A helical minibinder against riboflavin kinase

A methionine sat at the heart of this site, on a target helix where leucine and isoleucine formed a greasy patch edged by glutamates. The target was riboflavin kinase from Bacteria candidate phyla, possibly just one domain of it, and the binder was a 63-residue miniprotein. None of these binders was made or assayed, and every structure and binding effect is a prediction.

Target sequence: MTSRLTGIVQKHLGRGARLGYPTANIAVAPEAEEGVFFGLTGLEGKNWPSIIFIGTPETFGDTEKRAESHLLDFTGDLYGKEITIEILQKHRDNQKFPDAEALIAQMEQDEAAVREFFKKKE

Starting binder: MTRSEAARELVKILTHGYWVARLLAREIGSPELTEAVRRLFIELIEAAQDNMDGREPLEINPQ

The two are predicted to dock like this:
Amino acid sequence: MTSRLTGIVQKHLGRGARLGYPTANIAVAPEAEEGVFFGLTGLEGKNWPSIIFIGTPETFGDTEKRAESHLLDFTGDLYGKEITIEILQKHRDNQKFPDAEALIAQMEQDEAAVREFFKKKE
Amino acid sequence: MTRSEAARELVKILTHGYWVARLLAREIGSPELTEAVRRLFIELIEAAQDNMDGREPLEINPQ
Repeated sequence: MTSRLTGIVQKHLGRGARLGYPTANIAVAPEAEEGVFFGLTGLEGKNWPSIIFIGTPETFGDTEKRAESHLLDFTGDLYGKEITIEILQKHRDNQKFPDAEALIAQMEQDEAAVREFFKKKE
Repeated sequence: MTRSEAARELVKILTHGYWVARLLAREIGSPELTEAVRRLFIELIEAAQDNMDGREPLEINPQ
């Protein structure tokens, strides 16, 4: 069963600005399953294949669970815009990495996986 | 902001930056640029991680 989330992209949740490509970050229900998912991010009438991270940030006194979407092949400013996130399939559990090589390798695997997922979809 | 907090924020910026830079390098179609982007971002992220208290593990989801 797919689910849909809607929200206004926040400027950011930490200090500083994220350059070039703000993440689409919205609050979700506490019972939402955490993990890394494939989905579609809707923006201004168009859907963008995306990888979506759902988890609970604990570094800023914020205990609300959040969905953070990374749009494939999108360039532009998401700040302040309304988006929808349609979650289609769980890809993996959230992970931590001992070093940058491991982190970067997983990001590359995630990109390949999400592209393969959408290549097979109608 | 503490040194460790600043390093953590820098890792978040670099991780997001890598995602974008990789996508653009692949669109340009230069294997040399793609490899250079990967190598440089690994170096930058590890340098930032070395400045975190306890050299904490990294996360892709920049919360």

That methionine was the target's Met107, contacted by Thr15, Tyr18 and Trp19 from the binder's first helix. The second helix lay over the target's Ala100 and Ile104, and the binder's tail ran along the target's Lys96 and Phe97. Each candidate added substitutions to the incumbent, the best design so far.

Introducing R26V, I45M, E46P and P62Q gave much looser predicted binding. No reliable bound arrangement emerged, so the new contacts were unknown. Binder Arg26 had paired with target Glu111, while binder Ile45 and Glu46 had rested on target Ala100. Valine cannot form a salt bridge, and proline tends to break a helix, so either may have contributed.

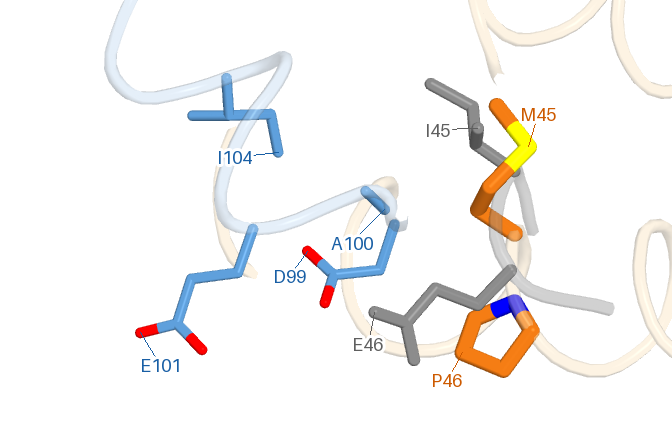
I45M and E46P near target Asp99, Ala100, Glu101 and Ile104, with old side chains gray, new ones orange and target residues blue. These views use one predicted model apiece and draw its polar contacts as dashes; the description keeps to bonds found in a majority of the models.

As far as predicted binding went, H16N with E27R was beneficial, and this candidate became the incumbent. Binder Asn16 stayed against target Tyr21 but lost the histidine's hydrogen bond to its backbone. Binder Arg27 grazed target Asp73, where the glutamate had made no lasting contact. Reversing the charge beside an aspartate plausibly helped, though the contacts alone did not explain the gain.

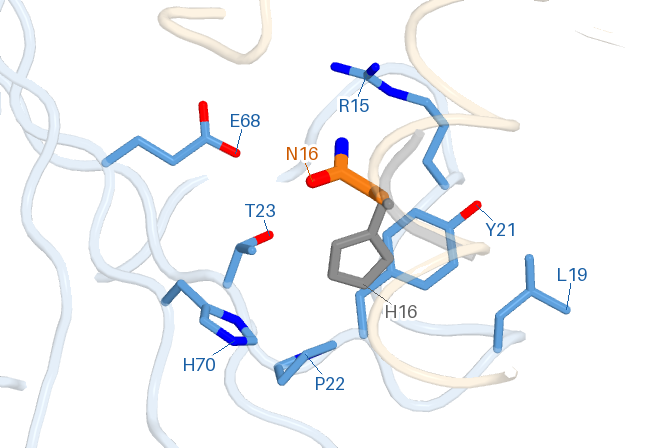
H16N near target Tyr21, Pro22, Thr23 and Glu68.

Relative to the incumbent, R8E, L23F, E46N and Q49A seemed to leave modelled complex formation about the same, and were not kept. Binder Asn46 removed a negative charge near target Asp99 and hydrogen-bonded to Glu101 and the Ala100 backbone. Binder Glu8 reached target Phe60, and Phe23 reached target Thr75. However, binder Ala49 gave up a hydrogen bond to the target's Pro98 backbone, as did the unchanged Arg55, so gains and losses may have cancelled.

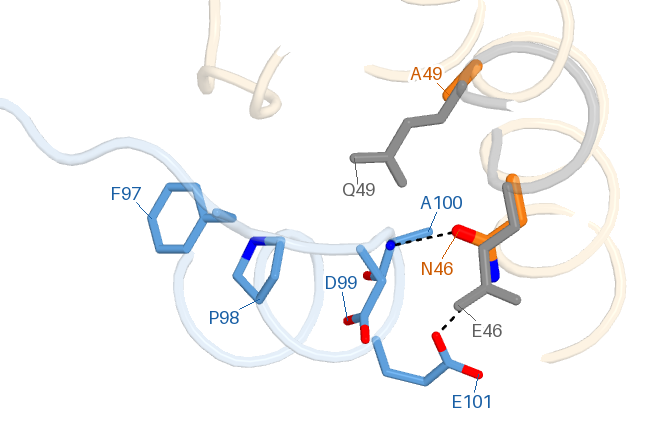
E46N and Q49A beside target Pro98, Asp99, Ala100 and Glu101.

Adding I13Y, V20H, R22K and Q63H was expected to make binding little different, and the incumbent stood. Binder Tyr13 found target Leu19, but His20 lost the valine's contact with target Pro22. Binder Lys22 kept the salt bridge to target Glu111 while releasing Glu108, and His63 left target His12 but still bonded to Glu68 through its backbone. The arginine's wider reach at position 22 appeared dispensable.

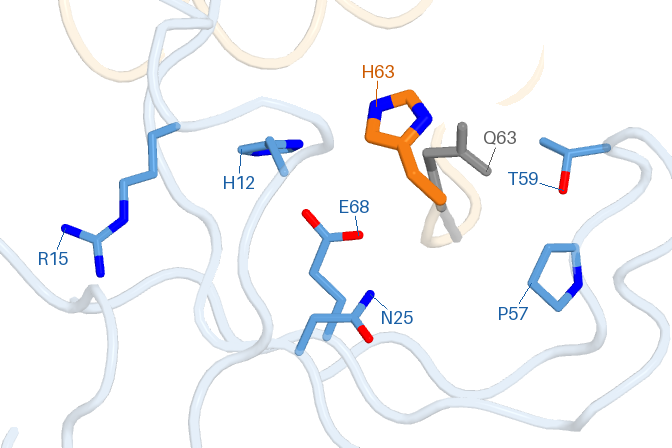
Q63H near target His12, Pro57 and Glu68.

With E9K, L23E, I45V and P62F introduced, predicted binding held steady, and none was retained. Binder Phe62 spread over target Phe53, Ile54, Gly55, Pro57 and Glu68, where the proline had only brushed Glu68. Binder Glu23 paired with target Arg115 but sat near the like charges of Asp73 and Glu111. The shorter Val45 lost target Ile104, while Lys9 stayed on target Leu13. Repulsion and lost packing may have offset the phenylalanine's extra coverage.

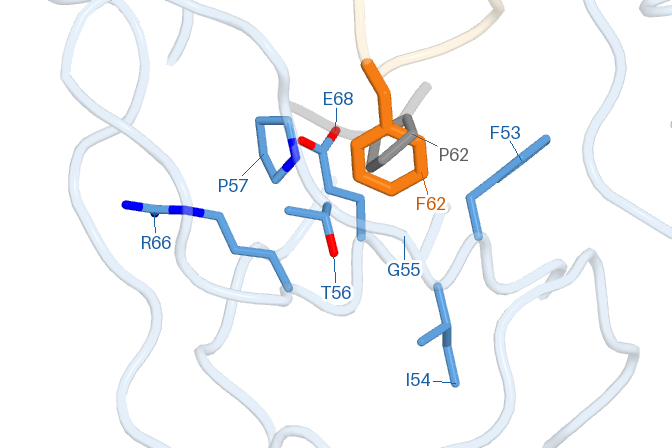
P62F against target Phe53, Ile54, Gly55, Pro57 and Glu68.

For modelled binding, I45L with Q63S was neutral, leaving the incumbent in place. Binder Leu45 covered target Ala100 and Ile104 just as isoleucine had, as suited a swap between isomers on a hydrophobic patch. Binder Ser63 lost the backbone hydrogen bonds to target His12 and Glu68, which suggested that this end of the tail contributed little.

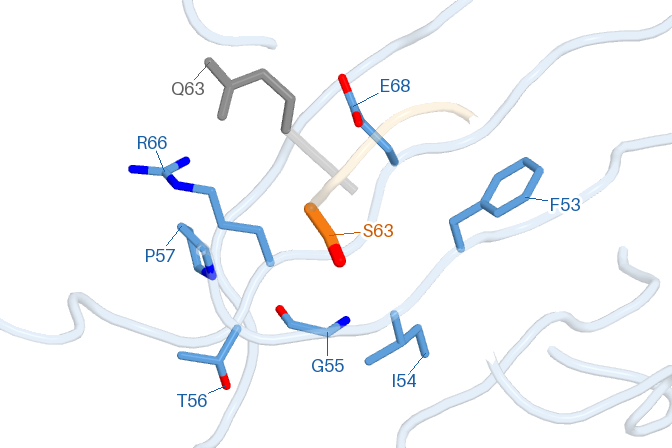
Q63S near target Pro57, Arg66 and Glu68.

Compared with the incumbent, G17L and V20L seemed to favor the modelled complex, and both were carried forward. Binder Leu17 settled against target Tyr21, which the glycine had scarcely reached. Binder Leu20 traded the valine's hold on target Tyr21 and Pro22 for lighter contacts nearby, and Asn16 gained a hydrogen bond to target Thr23. Leucine both covers an aromatic ring and supports a helix better than glycine, a likely but unseparated source of the gain.

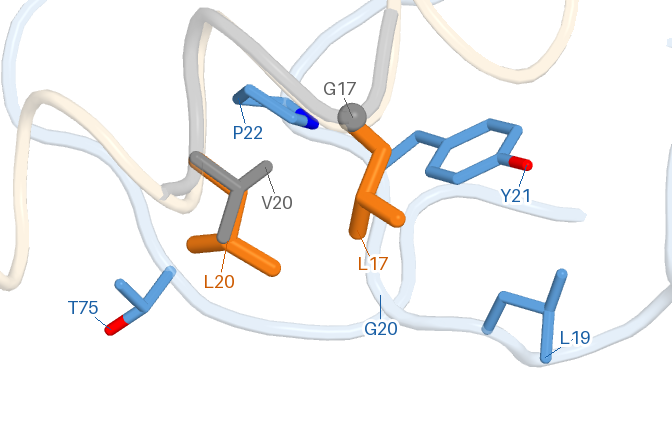
G17L and V20L along target Leu19, Gly20, Tyr21 and Pro22.

Putting N16H and L23S into the binder was predicted to weaken binding, and the pair was dropped. The restored binder histidine touched target Tyr21 and Thr23, but hydrogen-bonded to Glu68 instead of Thr23. Binder Ser23 replaced the leucine's packing against target Asp73 with a hydrogen bond. Asparagine had now come out ahead of histidine twice, perhaps through a better fit, though always alongside another substitution.

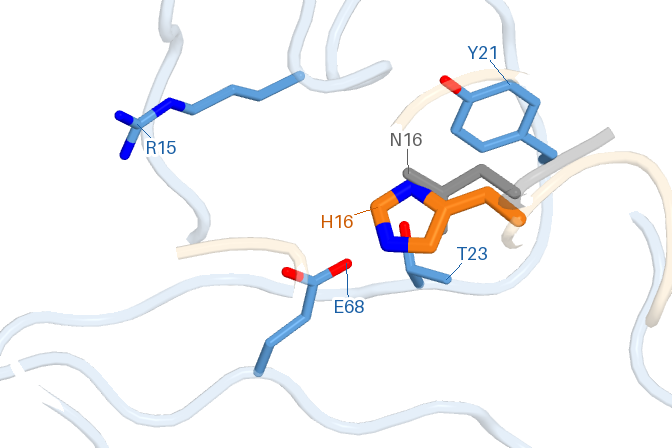
N16H among target Arg15, Tyr21, Thr23 and Glu68.

Introducing L23R and Q63A loosened predicted binding, so the incumbent remained. Binder Arg23 bonded to the backbone of target Phe74 but brought its positive charge close to Arg115. Binder Ala63 moved from target Pro57 to Arg66. Binder Asn16 and Arg27 also lost their hydrogen bonds to target Thr23 and the Asp73 backbone, so the arginine may have unsettled the first helix.

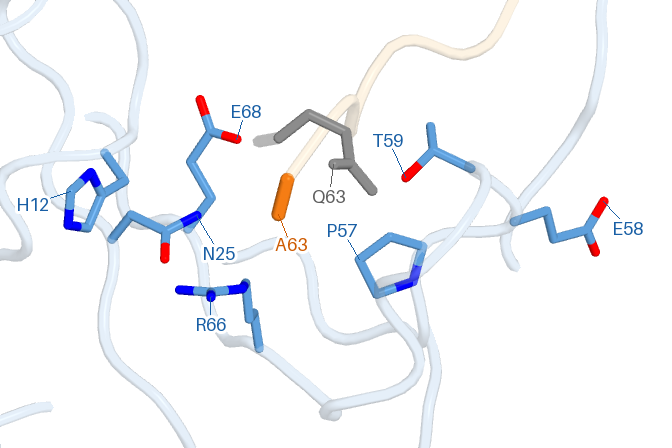
Q63A near target Pro57, Arg66 and Glu68.

In terms of computed binding, T15I, R22K, I42V and E59K together were beneficial, producing a new incumbent. Binder Lys59 turned a repulsion with target Glu58 into a salt bridge. Binder Ile15 offered a fully nonpolar side chain to target Leu103 and Met107, and Trp19 gained contact with target Thr23 and Phe53. Binder Lys22 again held only target Glu111, and Val42 kept target Ile104 but left Glu101. The charge reversal and the greasier position 15 were plausible causes, though neither was tried alone.

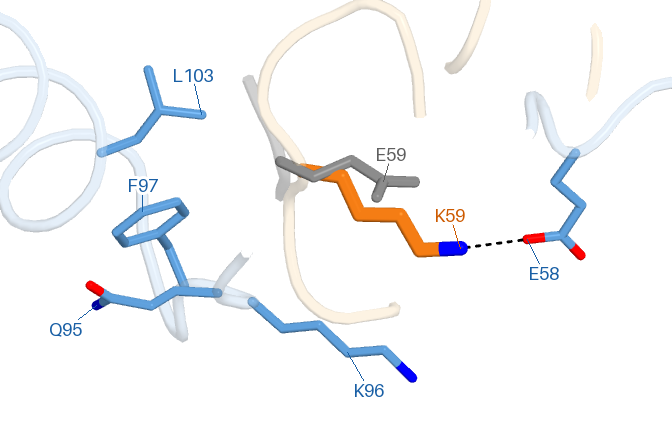
E59K beside target Glu58 and Lys96.

Against this incumbent, I13S, I15V, L17E and Y18L seemed to disfavor the predicted complex, and were discarded. Binder Leu18 stayed on target Ile104 and Met107 but lacked the tyrosine's hydroxyl for bonding to Glu108. Binder Val15 kept the same partners with less bulk, and Ser13 lost a faint touch on target Tyr21. Binder Glu17 gained a salt bridge to target Arg15 and a hydrogen bond to Tyr21, but Asn16 lost both Tyr21 and Thr23. The new polar contacts apparently did not repay these losses.

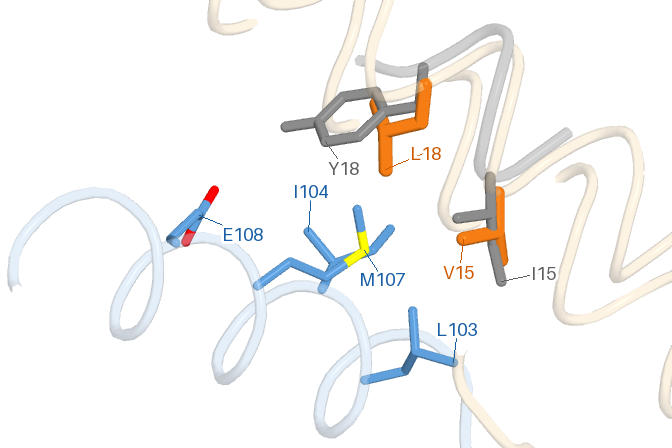
Y18L and I15V over target Leu103, Ile104, Met107 and Glu108.

Adding R27K and R55D was expected to make binding weaker, and neither was kept. The binder arginines had donated hydrogen bonds to the backbones of target Asp73 and Pro98, respectively, and neither replacement held a lasting contact. Lysine preserved the charge at position 27, so arginine's reach and broad donor group may have mattered. Aspartate could not donate such a bond and added negative charge facing a largely acidic site.

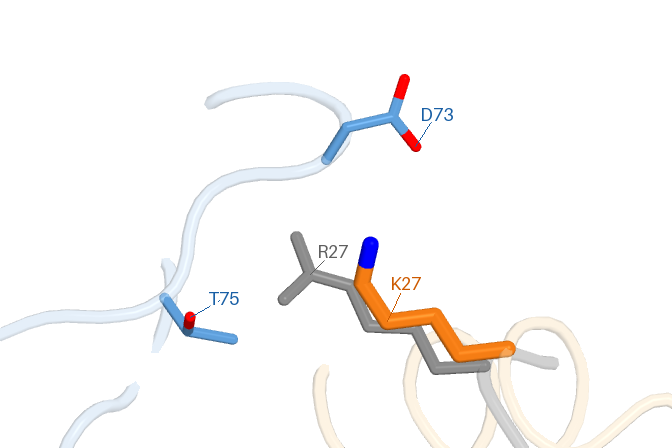
R27K near target Asp73 and Thr75.

With W19F and L20V introduced, predicted binding was looser, and the incumbent stayed. Binder Trp19 had spanned target Pro22, Thr23, Phe53, His70, Met107 and Glu111, whereas phenylalanine reached only Pro22, His70 and Leu71. Binder Val20 still met target Pro22, but Asn16 and Tyr18 lost their hydrogen bonds to the target. The smaller ring probably underfilled the pocket and let the helix shift.

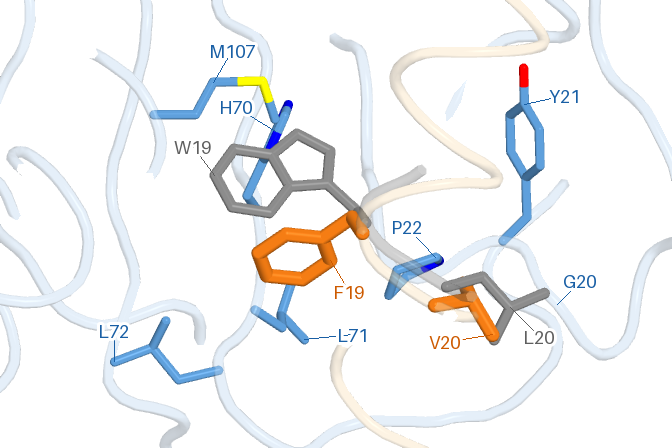
W19F and L20V near target Pro22, His70, Leu71 and Met107.

As far as modelled binding went, R38K with R55L was strongly detrimental, and both were rejected. Binder Arg38 had bridged target Glu101 and Glu108 while lying across Ile104, and lysine kept only the Ile104 contact. Binder Leu55 lost the bond to the target's Pro98 backbone. Binder Lys22 picked up target Glu108, evidently without compensating. Arginine's forked tip probably suited the flanking carboxylates better than lysine's single amine.

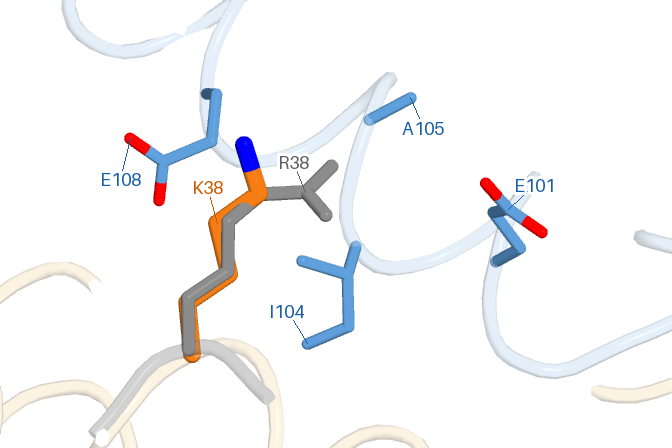
R38K among target Glu101, Ile104 and Glu108.

Relative to the incumbent, I15V, L17F, K22M and L23Y seemed to disfavor computed complex formation, and were set aside. Uncharged Met22 forfeited the binder's salt bridge from that position to target Glu111. Binder Phe17 extended to target Pro22, while Val15 and Tyr23 kept their predecessors' partners. Binder Asn16 switched from target Thr23 to Glu68, and Arg27 released the target's Asp73 backbone. Larger rings apparently could not make up for those polar anchors.

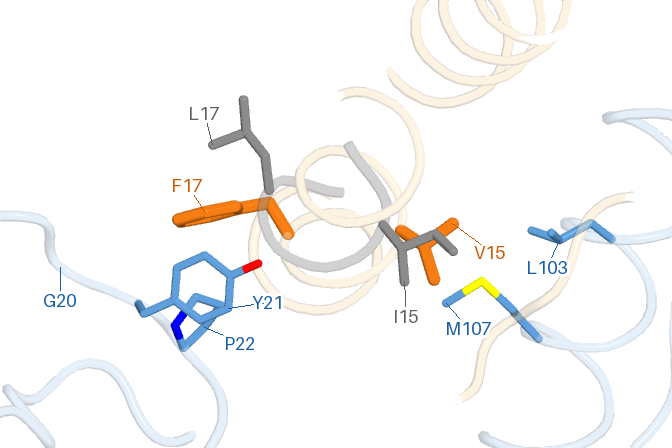
I15V and L17F with target Tyr21, Pro22, Leu103 and Met107.

Adding E5R, Y18N, R38K and P62G was predicted to make binding far weaker, so the incumbent held. Binder Asn18 hardly reached target Ile104 and Met107 and lost the bond to Glu108. Binder Lys38 paired with target Glu108 but not Glu101, and Arg5 only skimmed target Phe60. Binder Gly62 exchanged the proline's contacts around target Phe53 for a backbone bond to Glu68. Thinner hydrophobic cover at several places probably added up.

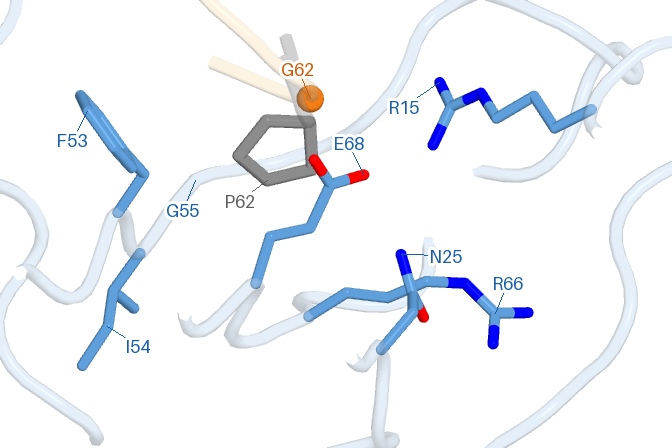
P62G near target Phe53, Gly55, Arg66 and Glu68.

Introducing E5D, R27P, R38L and Q49F gave much looser predicted binding, and none was adopted. Binder Asp5, Pro27 and Leu38 all lost touch with the target, giving up Phe60, the Asp73 backbone and the Glu101 and Glu108 salt bridges, respectively. Binder Phe49 lay over target Pro98, Asp99 and Ala100 in place of a hydrogen bond. Losing both arginines was a likely cause, perhaps worsened by a proline within the helix.

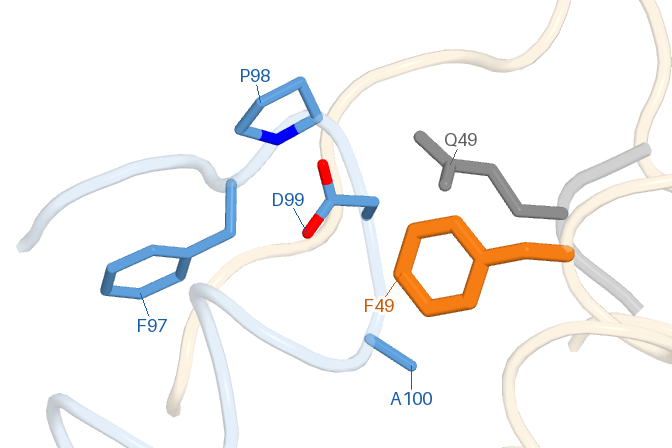
Q49F beside target Pro98, Asp99 and Ala100.

The best design overall combined T15I, H16N, G17L, V20L, R22K, E27R, I42V and E59K. It was predicted to bind far better than the starting binder, with a confidently modelled interface.

Final binder: MTRSEAARELVKILINLYWLAKLLARRIGSPELTEAVRRLFVELIEAAQDNMDGREPLKINPQ

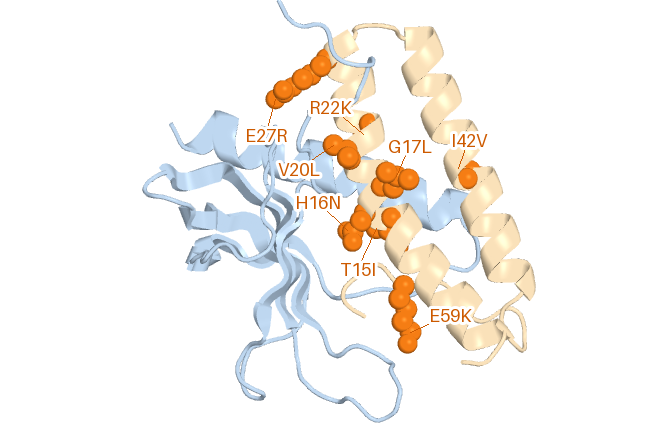
The final complex, with the target pale blue, the binder pale orange and side chains that differ from the start as orange spheres.

The predictions favored a hydrophobic center ringed by positive charge, although substitutions always came in groups and each position's role remained an inference. Over the target's Leu103, Ile104 and Met107, they favored binder Ile15, Tyr18 with its bond to Glu108, and the large ring of Trp19. Binder Leu17 and Leu20 suited target Tyr21 and Pro22, with Asn16 bonding to Thr23. In the tail, binder Leu58 and Ile60 contacted target Phe97 and Leu103 in both the starting and final designs, but were never varied.

Around that center, the predictions favored arginine at binder position 38, since every candidate that replaced it fared far worse. They also favored Arg27 and Arg55 near the backbones of target Asp73 and Pro98, lysine or arginine at position 22 for target Glu111, and Lys59 for target Glu58. Binder position 45 tolerated leucine or valine, and position 63 histidine or serine. The changes to avoid, by these predictions, were shrinking the central aromatics, removing the basic anchors, placing proline in either helix, and putting positive charge at binder position 23 beside the target's Arg115.